# Minibinder mutants against a DUF1499 domain-containing protein

The target is a DUF1499 domain-containing protein from Verrucomicrobiota.

Target sequence: MSQTLEPCPNSPNCVSSQSRDPSHQIQPVRFSIASEKAWNTWKELIQAQRNLVTFDADRFHLKATFATPIFRFKDQVTCLLDQESRIIHVRSASNLGYWDLGVNRRRIEHLRSAFDQEIKIQHAH

Starting binder: GKAKEIFINLVKLLIEFVKKGGKASKKERKNYQKKYDKLLEEIEEVKKEDPKIGDILQFVADFIEELVRFLFFLLSLQ

Predicted structure:
């Protein structure tokens, strides 16, 4: 069962595109281009992030750990590529604590916006 | 000016949070989150006009975020 992300815990420092709970829910990354190109673009955008500490990805799965700049708190991003639906499902969660002042939600929204912009640039060449 | 107001409002928000500690209700947290998100938007506007001042304000916001996470991390150990 590698097609589902871990559920979010009962804390507001987790968002997931597979959550049915509105307090944890976020939009997945949707695309209409070839899935391999979308996945490579997504991996490259995550790998370019300044606060990235670890990154591990294969054909369908991605795990990345981010650290905050001052106290080095860790947040983990996990993603699944769904080729049939042309969706990248995403989860971003703090490893510890309870409330993150929206950091995990903002991270994913920023990355999705950057992905959409990057795909637009590539399409316009 | 606008940068001074943003800084004062960031400090006010931090003080409110420290006074409540981990006792903020879900409704209070939503209110704090709304105020904080508005300040982040204002910081992005300042960055467009004066990147140096905008970056200073961003550092203050980052510090507040990490202090909030630190406080709630301590509470989660209970």
């Amino acid at each position: 069962m590698s097609q589902t992300l871990e559920p979010c815990p009962n804390s507001p420092n987790c968002v997931s595109s597979q959550s049915r709970d509105p307090s944890h829910q976020i939009q997945p990354v949707r695309f209409s281009i070839a899935s391999e190109k979308a996945w490579n673009t997504w991996k490259e955008l995550i790998q370019a992030q300044r606060n990235l500490v670890t990154f591990d990805a294969d054909r369908f799965h991605l795990k990345a750990t981010f650290a905050t700049p001052i106290f080095r708190f860790k947040d983990q991003v996990t993603c699944l590529l769904d080729q049939e639906s042309r969706i990248i499902h995403v989860r971003s969660a703090s490893n510890l604590g309870y409330w993150d002042l929206g950091v995990n939600r903002r991270r994913i929204e920023h990355l999705r916006s950057a992905f959409d912009q990057e795909i637009k640039i590539q399409h316009a060449h | 000016g606008k940068a001074k107001e943003i800084f004062i409002n960031l400090v006010k928000l931090l003080i409110e949070f420290v006074k409540k500690g981990g006792k903020a209700s879900k409704k209070e947290r939503k209110n704090y989150q709304k105020k904080y998100d508005k300040l982040l938007e204002e910081i992005e506007e300042v960055k467009k006009e004066d990147p140096k001042i905008g970056d200073i304000l961003q550092f203050v916001a980052d510090f507040i975020e990490e202090l909030v996470r630190f406080l709630f991390f301590l509470l989660s150990l209970q």

All structures and outcomes here are computed, with effects judged from interface scores and not measured in the laboratory.

## Mutant 1

The starting binder, our first baseline, takes four mutations: tyrosine 36 to methionine, leucine 40 to valine, aspartate 62 to tryptophan and arginine 69 to lysine. The result is far inferior by the score.

In the baseline, Tyr36 and Leu40 rest on the target's Leu101 and Arg106, while Arg69 forms a salt bridge to its Asp75 and a hydrogen bond to its Ser94. The mutant cannot be placed reliably on the target, so there are no new contacts to read and no single mutation to blame.

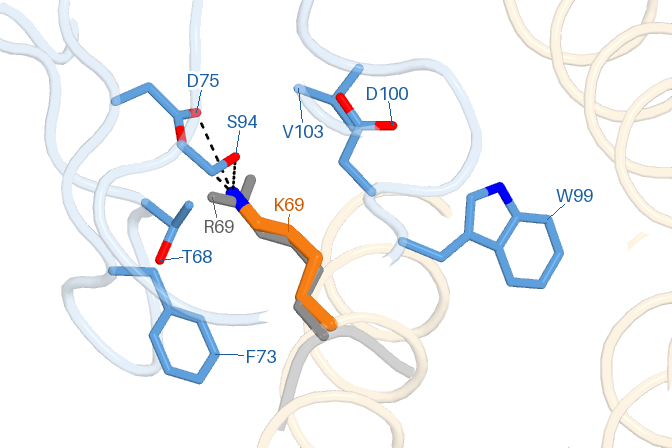
Arginine 69 to lysine near target Phe73, Asp75 and Ser94, with the old side chain gray, the new one orange and target residues blue. These views use one predicted model apiece and draw its polar contacts as dashes; the description keeps to bonds found in a majority of the models.

## Mutant 2

Glutamate 66 to phenylalanine, leucine 67 to tyrosine and arginine 69 to serine together are far inferior by the score.

Glu66 hydrogen-bonds to target Thr68 and to the backbone of the loop at Ile70 and Phe71. Phenylalanine lies against target Phe71 and Phe73 but cannot supply those bonds. Binder Tyr67 finds no lasting contact, and Ser69 trades arginine's network for a hydrogen bond to the backbone of target Trp99. The new aromatic packing apparently cannot cover these losses.

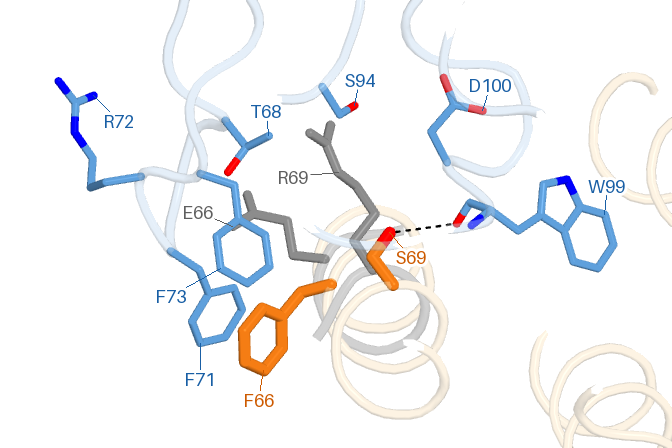
Arginine 69 to serine and glutamate 66 to phenylalanine, with target Thr68, Phe71, Phe73 and Trp99.

## Mutant 3

With isoleucine 64 to tyrosine, valine 68 to tryptophan and arginine 69 to leucine, the score is about unchanged, and the baseline stays.

Leu69 preserves the packing against target Phe73 and Asp100 but gives up the bonds to Asp75 and Ser94. Meanwhile the binder's Tyr64 settles on target Leu101, and its Trp68 hydrogen-bonds to the backbone of target Trp99. These gains may offset the loss. Either way, Arg69 is replaceable in this setting.

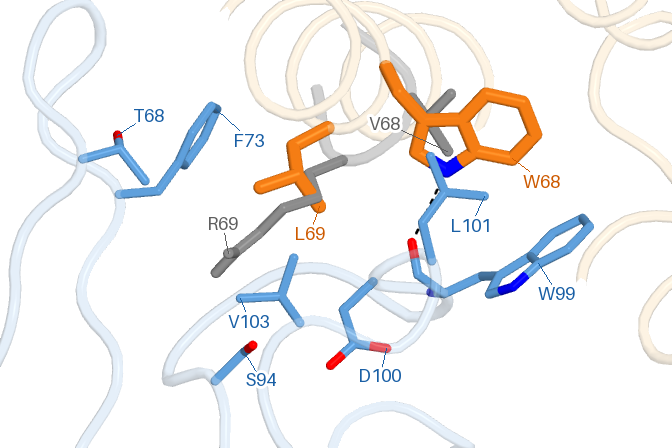
Arginine 69 to leucine and valine 68 to tryptophan, with target Phe73, Trp99, Asp100 and Leu101.

## Mutant 4

Glutamine 33 to glutamate, on the binder's second helix, is superior by the score and becomes the baseline.

Glutamate keeps the hydrogen bonds to target Trp99 and the Gly102 backbone, drops the one to the Leu101 backbone, and now packs against all three residues. Binder Tyr36 also gains contact with target Arg106, and binder Asp62 with target Pro69. I suspect the closer fit outweighs both the like charge of nearby target Asp100 and a lost salt bridge from binder Glu65 to Arg106.

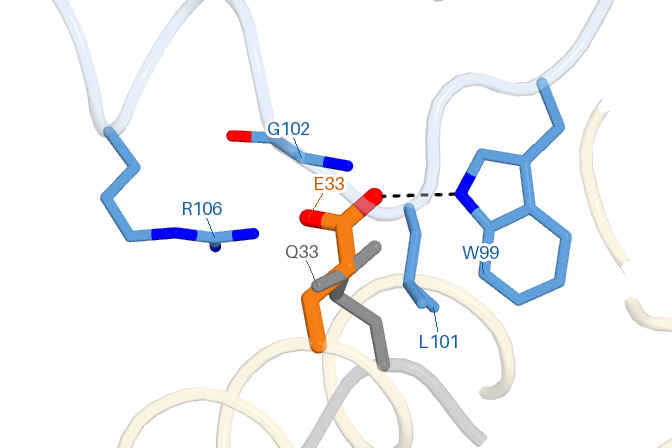
Glutamine 33 to glutamate beside target Trp99, Leu101, Gly102 and Arg106.

## Mutant 5

Changing glutamate 66 to threonine gives a design inferior to the baseline by the score.

Threonine touches only target Phe71, and the hydrogen bonds to Thr68 and the Ile70 and Phe71 backbone are gone. This loop seems to need the reach of glutamate, whose carboxylate is well suited to accepting bonds from backbone amides.

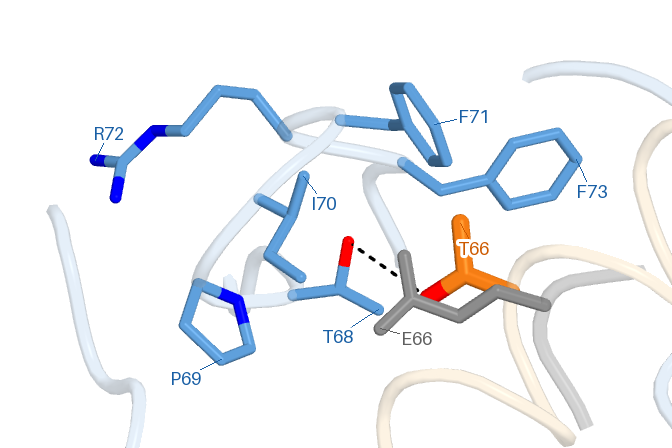
Glutamate 66 to threonine beside target Thr68, Ile70 and Phe71.

## Mutant 6

This mutant combines lysine 2 to serine, glutamate 28 to aspartate, aspartate 55 to glutamate and phenylalanine 70 to leucine. It is superior by the score, and all four are carried forward.

Only position 70 touches the target consistently, and leucine meets target Phe73 as phenylalanine does. Binder Val68 regains contact with target Leu101, but the contacts do not really explain the improvement.

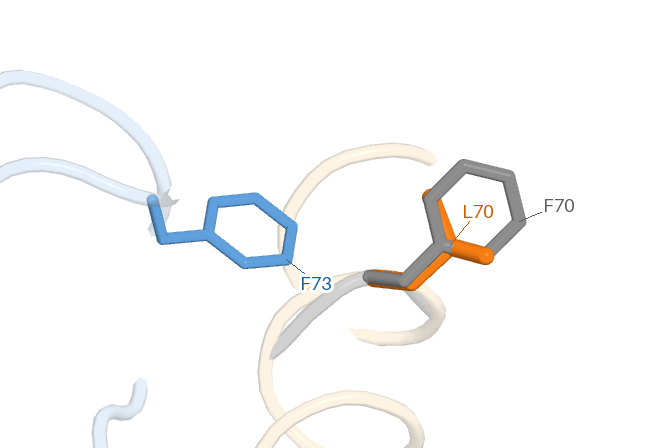
Phenylalanine 70 to leucine beside target Phe73.

## Mutant 7

Mutating the binder's phenylalanine 73 to leucine leaves the score about level, so phenylalanine stays.

The ring spans target Leu96 and Gly97, whereas leucine reaches only Gly97. The Leu96 contact appears to be worth little, at least while this position remains hydrophobic.

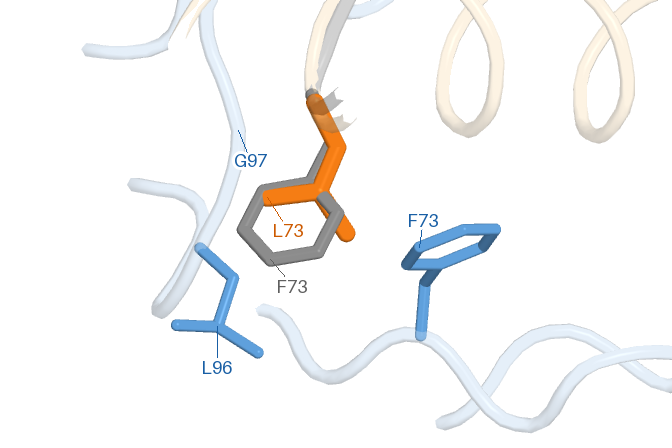
Binder phenylalanine 73 to leucine, with target Phe73, Leu96 and Gly97.

## Mutant 8

Here we have aspartate 62 to glutamate, isoleucine 64 to glutamate, phenylalanine 72 to methionine and phenylalanine 73 to arginine. By the score, the combination is far inferior.

Glu62 keeps the salt bridge to target Arg50 but leaves Pro69, and binder Glu64 has no stable partner. The two phenylalanines cover the target loop from Leu96 to Trp99, which their replacements only graze. That lost packing is a plausible cost, though a charge in place of Ile64 could also disturb the binder's own core.

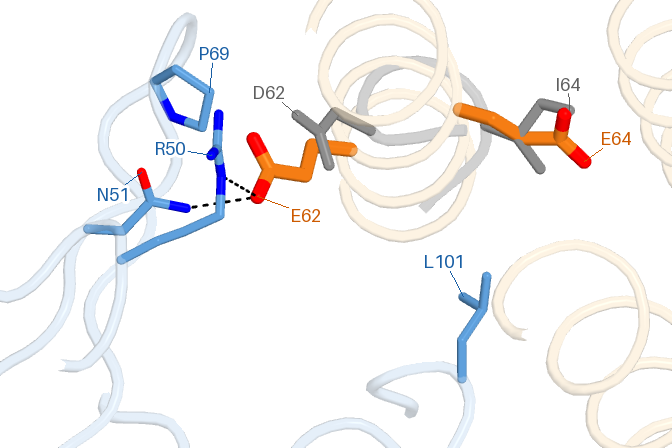
Aspartate 62 to glutamate and isoleucine 64 to glutamate, with target Arg50, Pro69 and Leu101.

## Mutant 9

Phenylalanine 17 to isoleucine, tyrosine 32 to asparagine and aspartate 37 to alanine are jointly superior by the score and enter the baseline.

The smaller Ile17 and Asn32 still lie against target Trp99, and binder Leu67 picks up target Phe71. Yet Ala37 forfeits a salt bridge to target Arg106, and binder Glu33 loses its bond to the target's Gly102 backbone. Less crowding around Trp99 might help, but the contacts offer no clear explanation.

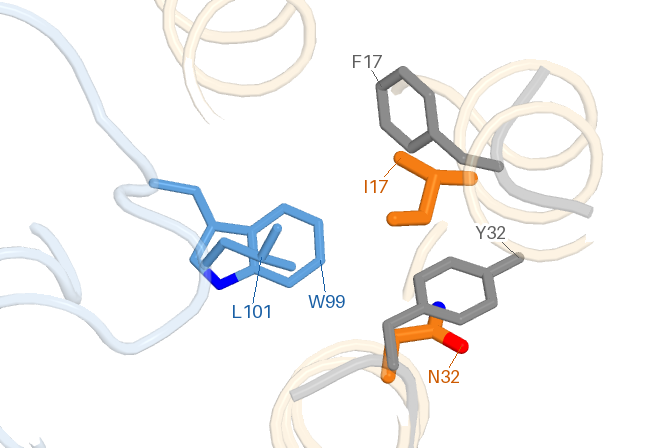
Tyrosine 32 to asparagine and phenylalanine 17 to isoleucine, with target Trp99 and Leu101.

## Mutant 10

Glutamate 66 to arginine is inferior by the score.

Arginine reaches target Thr68 and Ile70 but makes none of glutamate's hydrogen bonds, and the binder's Phe59 and Phe63 come away from Ile70. Taken with the threonine mutant, this suggests that length alone is insufficient and the loop needs an acceptor at the tip.

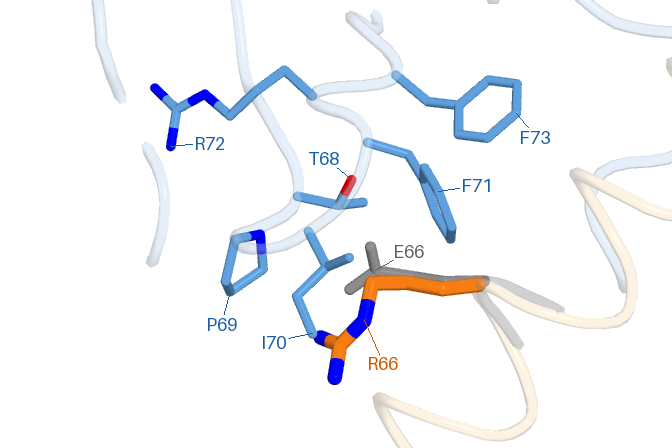
Glutamate 66 to arginine beside target Thr68, Pro69, Ile70 and Phe71.

## Mutant 11

Combining arginine 29 to tryptophan, valine 68 to isoleucine and phenylalanine 72 to aspartate yields a far inferior design by the score.

Asp72 gains hydrogen bonds to the backbone of target Tyr98 and Trp99, but no ring now covers their side chains from this position. Binder Trp29 lacks arginine's contact with target Pro12, and Ile68 shifts from target Trp99 to Leu101. The binder's Ile17 and Asn32 also let go of Trp99. The new bonds probably cannot repay this loosened packing and the cost of desolvating a carboxylate.

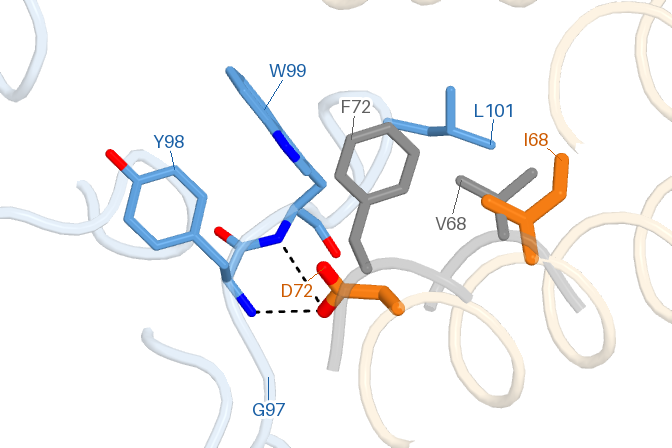
Phenylalanine 72 to aspartate and valine 68 to isoleucine, with target Tyr98, Trp99 and Leu101.

## Mutant 12

Arginine 29 to glycine, aspartate 62 to asparagine and phenylalanine 72 to aspartate come out far inferior by the score.

Asp72 makes the same backbone bonds, and again Ile17 and Asn32 lose target Trp99. Binder Gly29 scarcely reaches that tryptophan and may weaken its own helix, while neutral Asn62 loses the salt bridge to target Arg50. Asp72 is the common suspect in these two mutants, but both also remove Arg29.

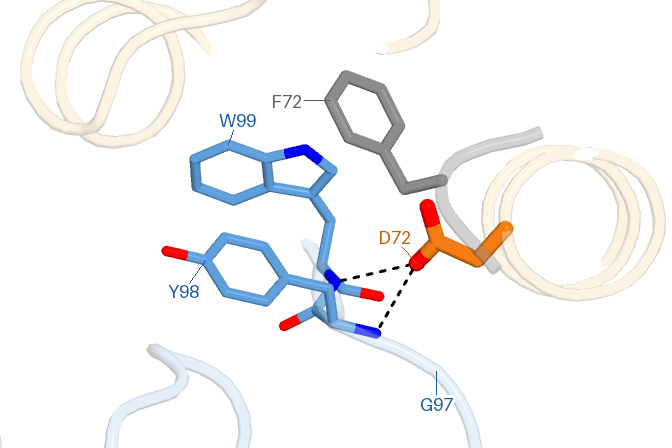
Phenylalanine 72 to aspartate beside target Gly97, Tyr98 and Trp99.

## Mutant 13

The mutations are arginine 29 to phenylalanine, tyrosine 36 to methionine, leucine 70 to aspartate and phenylalanine 72 to methionine. The score rates this mutant far inferior.

Phe29 keeps target Pro12 and Trp99 and adds Tyr98. However, binder Met72 loses Tyr98, Met36 loses target Arg106, and Asp70 sets a charge against target Phe73. The salt bridge to target Arg50 also disappears, so the cost may be spread over several sites.

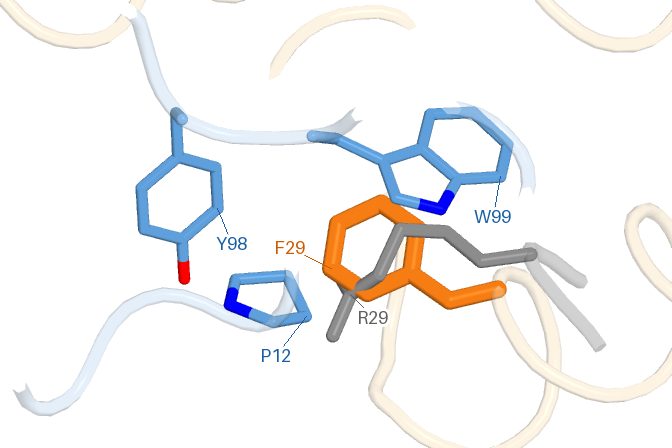
Arginine 29 to phenylalanine beside target Pro12, Tyr98 and Trp99.

## Mutant 14

Lysine 26 to isoleucine, lysine 30 to arginine, phenylalanine 63 to isoleucine and arginine 69 to glutamate are together inferior by the score.

Position 26 is marginal to begin with, and positions 30 and 63 keep their neighbours, target Arg105 and Ile70. Glu69 still rests on target Phe73 and Asp100, but it loses the Ser94 bond and faces Asp75 with a like charge. That repulsion, which leucine avoids, is the likeliest cause.

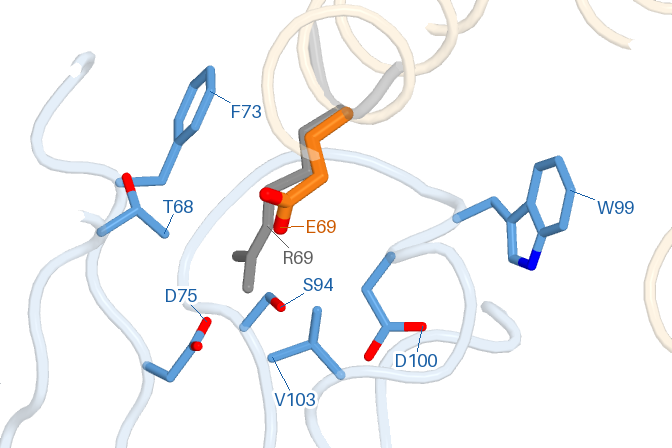
Arginine 69 to glutamate among target Phe73, Asp75, Ser94 and Asp100.

## Mutant 15

With glutamate 33 to asparagine, glutamate 65 to proline, glutamate 66 to lysine and arginine 69 to phenylalanine, the design is far inferior by the score.

No dependable model of the complex emerges. Three of the baseline's hydrogen-bonding side chains are replaced at once, and proline may distort the third helix, but these effects cannot be separated.

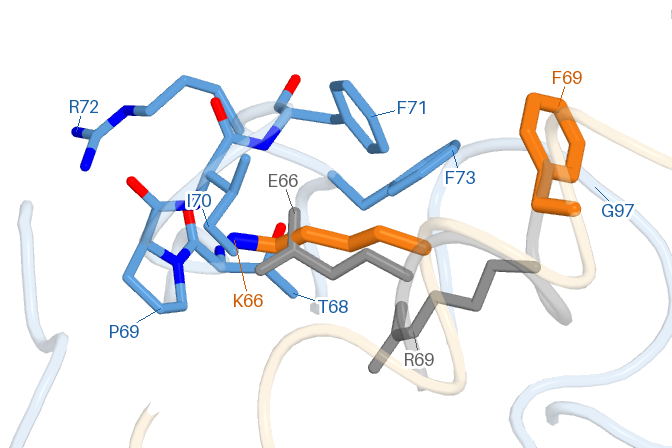
Glutamate 66 to lysine and arginine 69 to phenylalanine, laid onto the baseline's pose beside target Thr68, Ile70, Phe71 and Phe73.

## Mutant 16

Glutamate 65 to methionine is comparable to the baseline by the score and is not kept.

Glutamate touches target Val103, and methionine adds Thr68 and Leu101. Elsewhere, binder Asp62 loses its salt bridge to target Arg50, which may cancel the benefit of the broader packing.

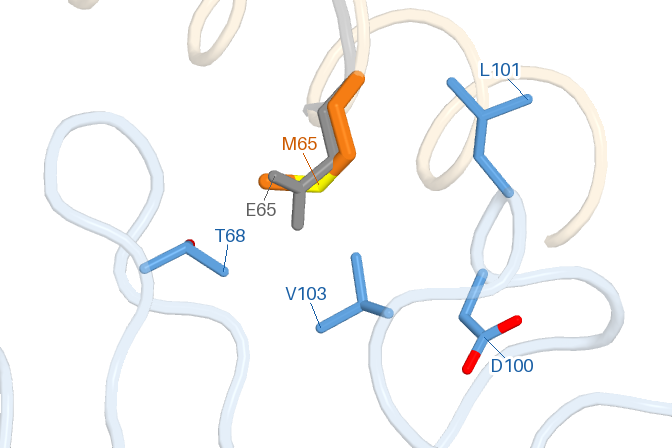
Glutamate 65 to methionine among target Thr68, Leu101 and Val103.

## Mutant 17

This mutant carries isoleucine 17 to alanine, arginine 29 to valine, glutamine 58 to histidine and aspartate 62 to glutamate. It is far inferior by the score.

Ala17 only brushes target Trp99, while Val29 holds that residue but loses target Pro12. Binder His58 makes no persistent contact, and Glu62 this time misses target Arg50. Thinner packing and the missing salt bridge probably both contribute.

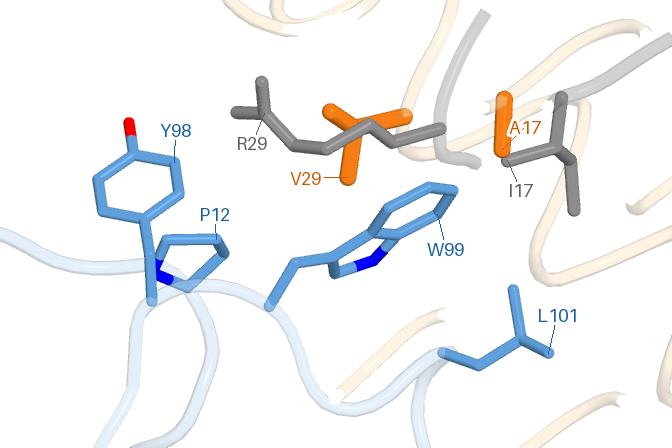
Arginine 29 to valine and isoleucine 17 to alanine, with target Pro12, Tyr98 and Trp99.

## Mutant 18

Isoleucine 17 to arginine, on the first helix, proves inferior by the score.

Arginine still lies against target Trp99, so lost contact is no explanation. Phenylalanine and isoleucine both present a nonpolar surface here, and I would infer a penalty for partly burying a charge.

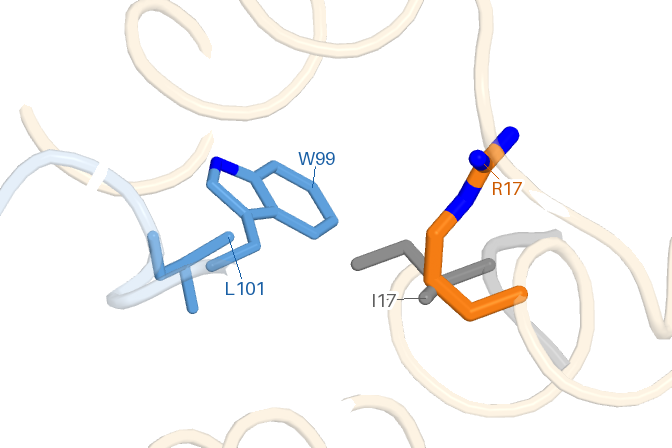
Isoleucine 17 to arginine beside target Trp99 and Leu101.

## The best design

Mutant 9 is the best overall, far superior to the start by the score and with a confidently predicted interface. It carries its own three mutations plus those of mutants 4 and 6.

Final sequence: GSAKEIFINLVKLLIEIVKKGGKASKKDRKNNEKKYAKLLEEIEEVKKEDPKIGEILQFVADFIEELVRLLFFLLSLQ

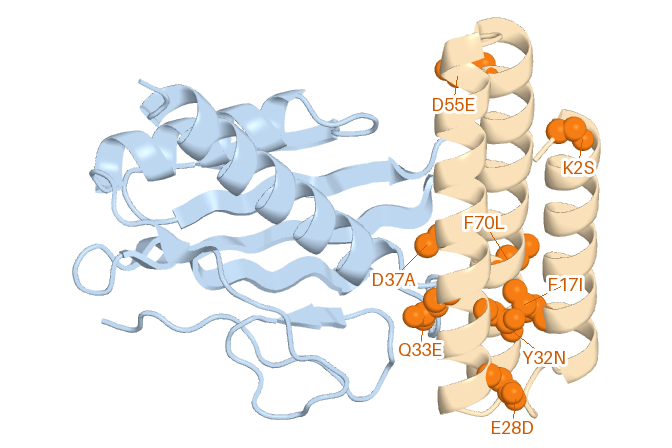
The whole final complex, with the target pale blue, the binder pale orange and side chains that differ from the start as orange spheres.

## What this target wants

The predictions favor a binder that surrounds target Trp99, here with Ile17, Arg29, Asn32, Glu33, Val68 and Phe72. Single mutations support glutamate over glutamine at 33 and a hydrophobic residue over arginine at 17. The case for a long side chain at 29 and an aromatic ring at 72 rests on combined mutations.

Along the target's Thr68 to Phe71, they favor the hydrogen bonds of binder Glu66, flanked by hydrophobic Phe59, Phe63 and Leu67. Binder Asp62 pairs with target Arg50, and binder Arg69 with target Asp75, although leucine at 69 is tolerated alongside larger aromatics at 64 and 68. There is latitude for leucine at binder positions 70 and 73, methionine at 65 and alanine at 37.

The predictions disfavor threonine or arginine at 66 and arginine at 17 and, less cleanly, acidic residues at 69, 70 or 72. Extra contacts do not guarantee better predicted binding, especially when the packing around target Trp99 loosens as they form.